The target was bacterial thioredoxin.

Target sequence: MGQLTQITDAVFETEISGDTPVLVDFWAEWCGPCRMVAPVLEQIAVEQSGRIRIVKLNVDENQHTPMHFGVTGIPTMILFKDGQMVERIVGFLPKPQLLKRLEPHLPAVEATEAARKTA

Starting minibinder sequence: DEEKMIEIMQEYNEEMERLGKEFEEALENGDKEAIMEVLGKILEHYERAKKVLPEDYADSIYKIMKMLQKLAMEKFKNQ

Co-folded model of the target and the binder:
């Protein structure tokens, strides 16, 4: 399962409503390429701690959210910022390419460090 | 050829992104005919993928399509 938090349809709206961008990884046990994505996402979660939250949603167990956002294939990663979809990424991407898609939407390192100090 | 396979998969993933957006828009509008049309396009995409891409890639498209089809039918049955 990896180190990333699993979320459900029931808590989805709450999970994407914070001040930090949330990347949601839509996956299933039967999805081979989804297993290739997991270690990349785990690395990003550690390296970009405080700039992005990364969570997973199992599409076999939670079918309403994937339908609502038009998840037509997995893995699909959707980045939410301020409760709004700002990126849709279908399929495996190597870590550098994935970061390139995400980086424009993440808070600056300076802002993240200031927030950490005041917490 | 591994490089060729990767390029083909990328093209198929891009089509799935487009179909996902189209499905989302059709669902938001409550447009049953558009939803059924997108599901048909996904089925055609699956049939093409099945012939040229790894079996697990095509199988994943089919499984998601069946899930979406079931949920869409339930949505419009209750309207």

Every structure and outcome below reflects how a prediction model saw the interface, and none was measured in a lab.

## Variant 1: L71W

L71W enlarged a leucine on binder helix 3 that rested against the target's Q63 and M67. The predicted effect was negative, and the starting design remained the running best. The tryptophan met target P66 and M67, but the binder shifted. Despite new contacts elsewhere, it lost its hydrogen bonds to target T72 and V90 and its packing against F69, so making room for this ring probably disturbed helix 1.

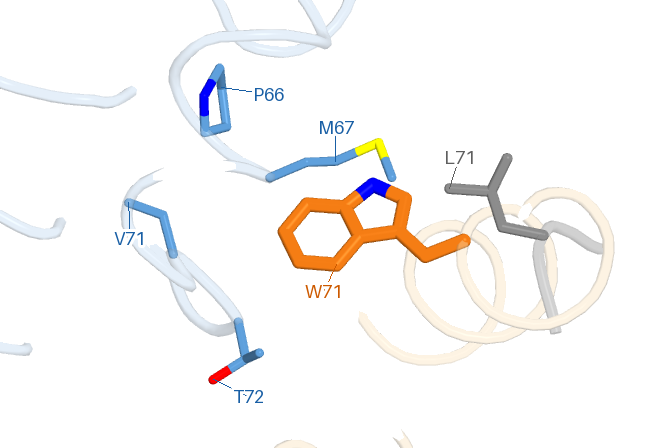
L71W near target P66, M67, V71 and T72, with the old side chain in gray, the new one in orange and target residues in blue. These views use one predicted model apiece and draw its polar contacts as dashes; the text goes by what most predictions agree on, which may be fewer bonds.

## Variant 2: E17R/F23Y

E17R/F23Y altered binder helix 1, where E17 lay against target R88 and V90 and hydrogen-bonded to the V90 backbone, while F23 touched target M67. The modelled interaction got much weaker, and the pair was dropped. The binder could no longer be placed reliably. An arginine beside target R88 may have been repelled, although neither change was tested alone.

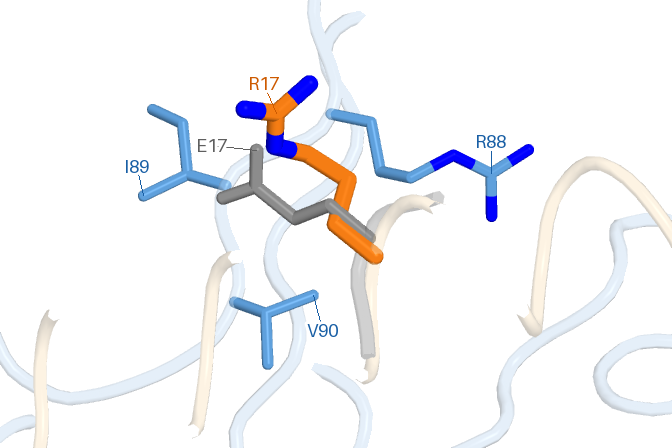
E17R beside target R88, I89 and V90.

## Variant 3: N13L

Binder N13, which sat against target V90, became a nonpolar residue of similar size in N13L. This had a strongly negative predicted effect and was not kept. No dependable binding position emerged, which suggests that the polar amide supplied something a leucine could not.

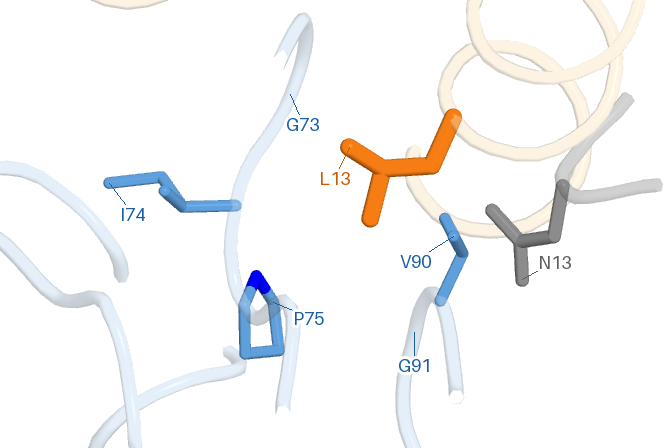
N13L among target G73, I74, P75, V90 and G91.

## Variant 4: F23M/L68V

F23M/L68V replaced binder residues that both touched target M67, with L68 also reaching target T72. The modelled interaction weakened, so the starting design stayed in place. The variant's placement was too uncertain to read contacts from. Smaller side chains may have covered the target methionine less well, but either change could have been responsible.

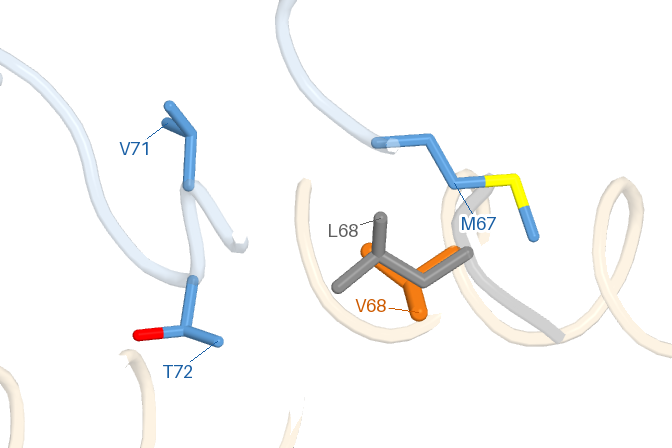
L68V with target M67, V71 and T72.

## Variant 5: M16L

M16L changed a binder methionine that leaned on target T72 and hydrogen-bonded to it through the backbone. The predicted effect was positive, and this variant became the running best. Leucine preserved those contacts and also reached target V90, while binder Q10 gained packing against target L93 and a hydrogen bond to Q97. The branched, less flexible side chain probably fitted the space between T72 and V90 more snugly.

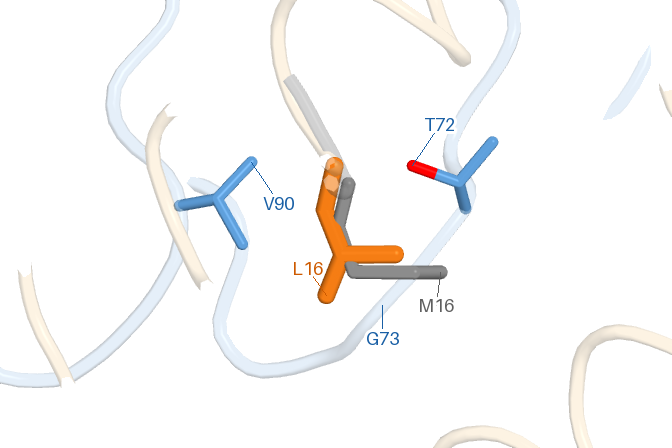
M16L next to target T72, G73 and V90.

## Variant 6: L16A/K63R

In L16A/K63R, the binder's leucine against target T72 and V90 became alanine, and its lysine against target W30 became arginine. The modelled interaction was far weaker than for the running best, and neither change was retained. No reliable arrangement of the complex was found. Alanine plausibly left a gap in the packing, though the arginine may also have contributed.

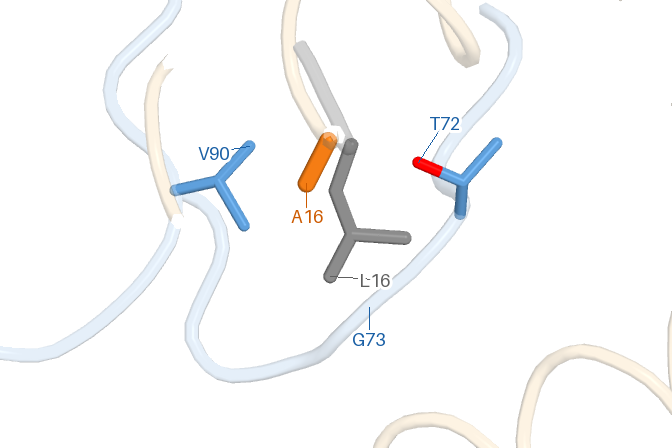
L16A next to target T72, G73 and V90.

## Variant 7: L19Q/K21T

L19Q/K21T involved binder residues that only grazed the target, L19 at T72 and K21 at R88. The predicted effect was roughly neutral, and the running best stayed as it was. The glutamine and threonine were just as marginal, so these swaps probably had little contact to gain or lose.

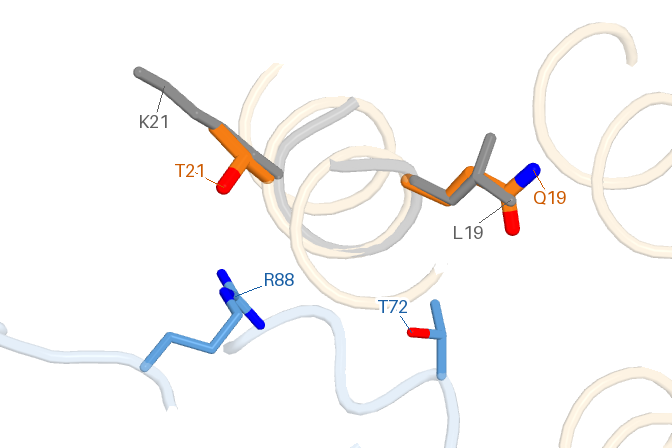
L19Q/K21T with target T72 and R88.

## Variant 8: G20E/E24V

Before G20E/E24V, binder G20 lightly brushed target F69, G70, T72 and R88, while binder E24 lay against F69 and formed a salt bridge with R88. The predicted effect was strongly negative, and the pair was discarded. The binder had no well-defined position. A glutamate may not have fitted where glycine let the helix approach closely, and valine could not preserve the salt bridge, but these possible causes were not separated.

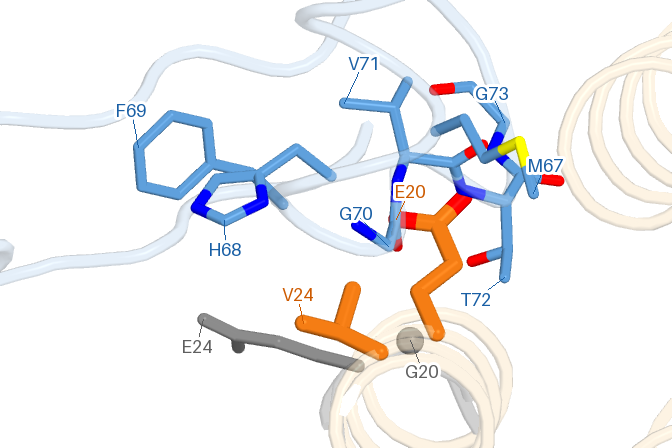
G20E/E24V along the target stretch from M67 to G73.

## Variant 9: N13R/E24V

N13R/E24V replaced binder N13, which in the running best touched target V90 and hydrogen-bonded to its backbone, and binder E24, the partner of target F69 and R88. The modelled interaction weakened sharply, leaving the running best unchanged. There was no trustworthy complex to inspect. Both changes removed groups that had made polar contacts, and either loss might explain the result.

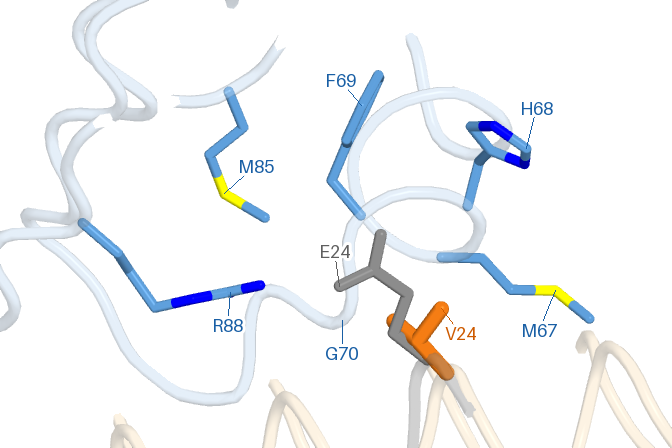
E24V near target F69, G70, M85 and R88.

## Variant 10: F23D/A72V

F23D/A72V changed binder residues that skimmed target M67, with F23 also just reaching target G70. The predicted effect was negative, and the variant was set aside. The aspartate settled against G70, the valine remained peripheral, and binder Q10 lost its packing with target L93. A charge may suit the surroundings of the target methionine less well than a ring does, though the contacts gave no clear explanation.

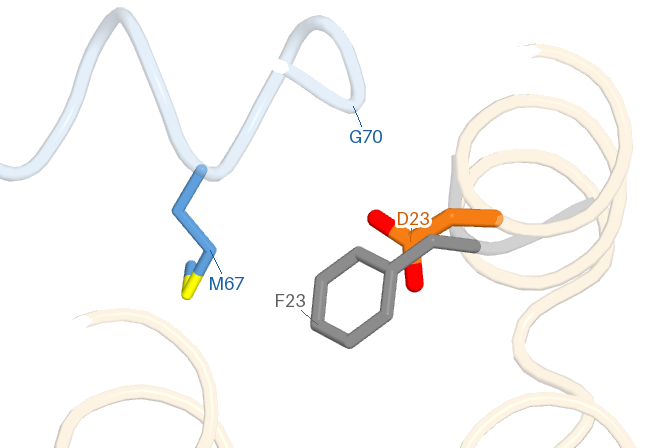
F23D beside target M67 and G70.

## Variant 11: L16S

L16S put a small polar residue in place of the binder leucine that touched target T72 and V90. The modelled interaction became much weaker, so leucine stayed. The binder could not be positioned with any certainty. Because this change came alone, it pointed more directly than variant 6 to a need for nonpolar bulk at position 16.

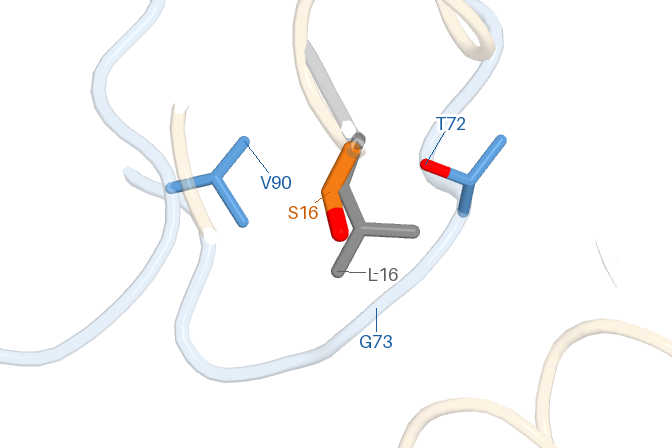
L16S next to target T72, G73 and V90.

## Variant 12: S60D

On binder helix 3, S60D introduced a negative charge where serine rested against target W30. The modelled interaction got stronger, and S60D joined M16L in the running best. Aspartate kept the W30 contact, and binder F23 now sat against target G70. The larger side chain may have met the tryptophan better, but no new salt bridge or hydrogen bond appeared to explain the gain.

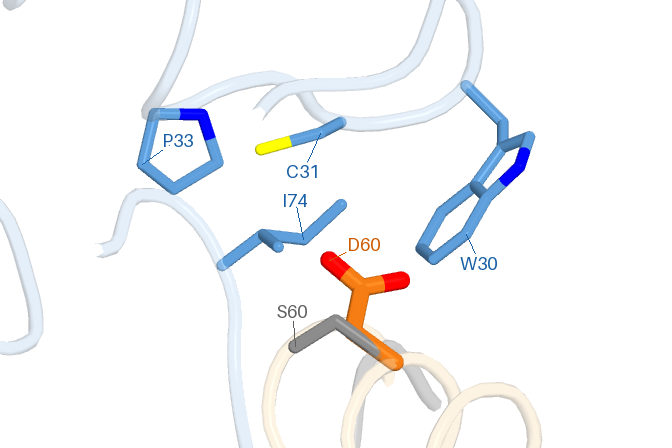
S60D near target W30, C31, P33 and I74.

## Variant 13: K21D/E24Q

K21D/E24Q rearranged the charges around target R88, which binder K21 scarcely reached and binder E24 held in a salt bridge while also touching target F69. The predicted effect was positive, and both changes were carried forward. Binder D21 took over the salt bridge, Q24 stayed on F69 and hydrogen-bonded to R88, and binder G20 gained a backbone hydrogen bond to that same arginine. Together the changes probably gave R88 a more complementary setting, with an acid where a like charge had been.

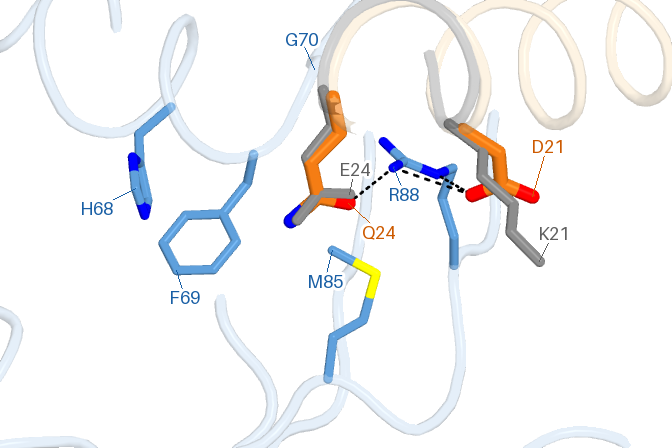
K21D/E24Q with target H68, F69, G70, M85 and R88.

## Variant 14: L16Q/L71M

L16Q/L71M exchanged two binder leucines, L16 against target T72 and V90, and L71 against target Q63 and M67. A large negative predicted effect followed, and both leucines were retained. The new residues preserved the old contacts, and glutamine even added a hydrogen bond to the T72 backbone. Burying a polar amide may have cost more than that bond returned, in line with L16S, although the methionine's share was unknown.

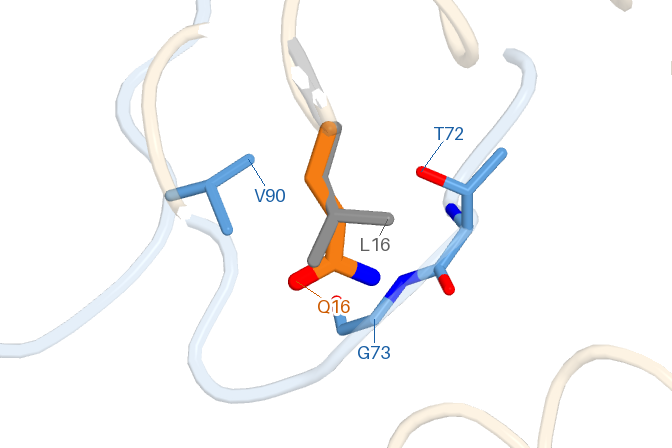
L16Q next to target T72, G73 and V90.

## Variant 15: M67W/L71T

M67W/L71T changed the binder's own M67, which touched target Q63, and binder L71, which touched target Q63 and M67. The modelled interaction got far weaker, and the running best stood. The tryptophan lay against target W30, V59 and V71 through I74, while the threonine hardly reached target M67. Binder L16, L27 and D60 lost their packing with target T72, H68 and W30, respectively. The large ring may have gained its contacts at the expense of established ones, with threonine too short to replace leucine.

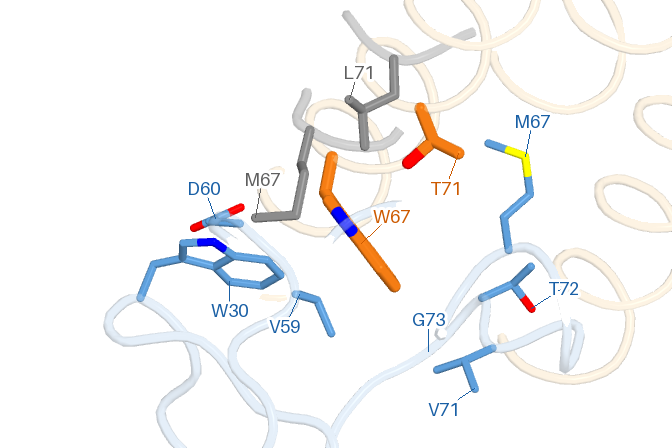
M67W/L71T among target W30, V59, M67, V71 and T72.

## Variant 16: E17I/I64H

E17I/I64H affected both contacting helices. Binder E17 lay along target R88, I89 and V90, with a hydrogen bond to the V90 backbone and a salt bridge to target R101. Binder I64 nestled against target W30, T72, G73 and I74. The predicted effect was heavily negative, and neither change was adopted. No credible binding geometry remained. Isoleucine could not reproduce the glutamate's polar bonds, and histidine may have suited the largely nonpolar patch poorly; either could have been enough.

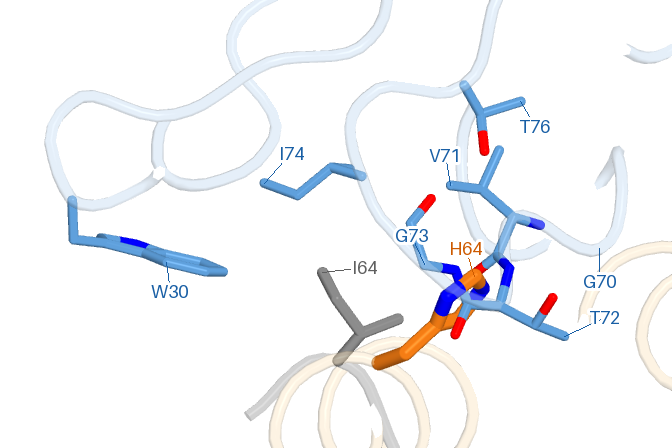
I64H near target W30, T72, G73 and I74.

## Variant 17: K63N/K75Y

K63N/K75Y replaced two binder lysines, K63 against target W30 and K75 at the fringe of target M67. The modelled interaction weakened greatly, so the lysines stayed. Asparagine still touched W30 and tyrosine made fuller contact with target M67, so the contacts did not account for the decline. One possibility is that a long, positively charged side chain suited the tryptophan ring better.

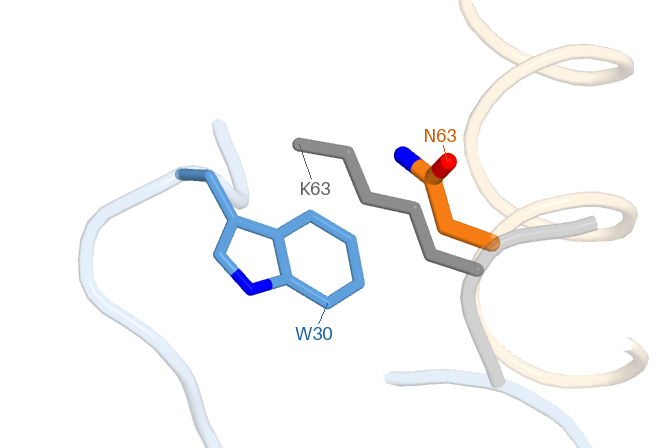
K63N beside target W30.

## Variant 18: N13L

N13L was tried on the updated running best, in which binder N13 still rested on target V90. Its predicted effect was strongly negative, and asparagine was kept. As in variant 3, the binder had no reliable placement. The same result in two backgrounds suggested that the amide mattered, perhaps because it could hydrogen-bond to the target backbone.

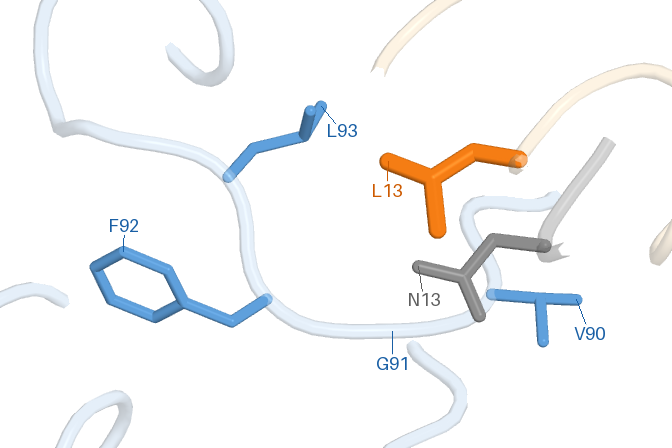
N13L with target V90, G91, F92 and L93.

## Variant 19: F23W/L71F

F23W/L71F enlarged binder F23, which touched target M67 and G70, and binder L71, which touched target Q63 and M67. The modelled interaction grew stronger, making this the running best. Tryptophan stayed against G70 and hydrogen-bonded to the backbone of target M67, while phenylalanine lay against target H64, M67 and H68. The binder's M67 moved from target Q63 to target M67, and binder L27 and I42 lost contact with target M67 and T72, respectively. A ring NH donor and broader aromatic packing probably outweighed those losses, though neither change could be credited alone.

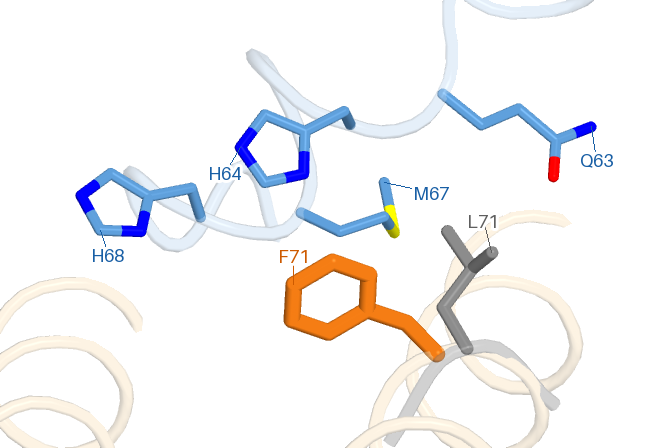
L71F near target Q63, H64, M67 and H68.

## The final design

Variant 19 was the best overall. It carried M16L/K21D/F23W/E24Q/S60D/L71F, and its modelled interaction was much stronger than that of the starting design.

Final sequence: DEEKMIEIMQEYNEELERLGDEWQEALENGDKEAIMEVLGKILEHYERAKKVLPEDYADDIYKIMKMLQKFAMEKFKNQ

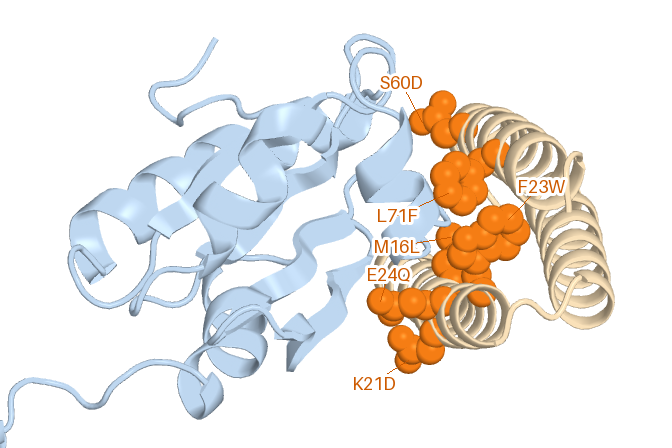
The whole final complex, with the target in pale blue, the binder in pale orange and side chains that differ from the start as orange spheres.

## What this target wants from a binder

On binder helix 1, the predictions favored leucine at position 16, against target T72 and V90. Serine there was strongly disfavored, as were pairs containing alanine or glutamine. Nearby they favored polar residues: asparagine rather than leucine at 13, and glutamate at 17, which reached the target's V90 backbone and R101. Around target R88, the preferred binder combination was glycine at 20, aspartate at 21 and glutamine at 24. Pairs that removed the acid at 17, put a side chain at 20 or placed valine at 24 all fared much worse.

On binder helix 3, the predictions favored aspartate over serine at 60 and supported keeping K63 and the nonpolar I64, all facing target W30. Around target M67, they favored the binder's aromatic W23/F71 pair alongside its nonpolar M67 and L68. Bulk alone was not enough, since tryptophan at 71 shifted the binder, and the pair with tryptophan at 67 lost established packing.

Only binder positions 13, 16, 60 and 71 were changed singly, so the other preferences are less certain. Throughout, an added contact did not guarantee a predicted gain, particularly when it came with a polar group in a nonpolar site or disturbed the contacts of helix 1 with target T72 and V90.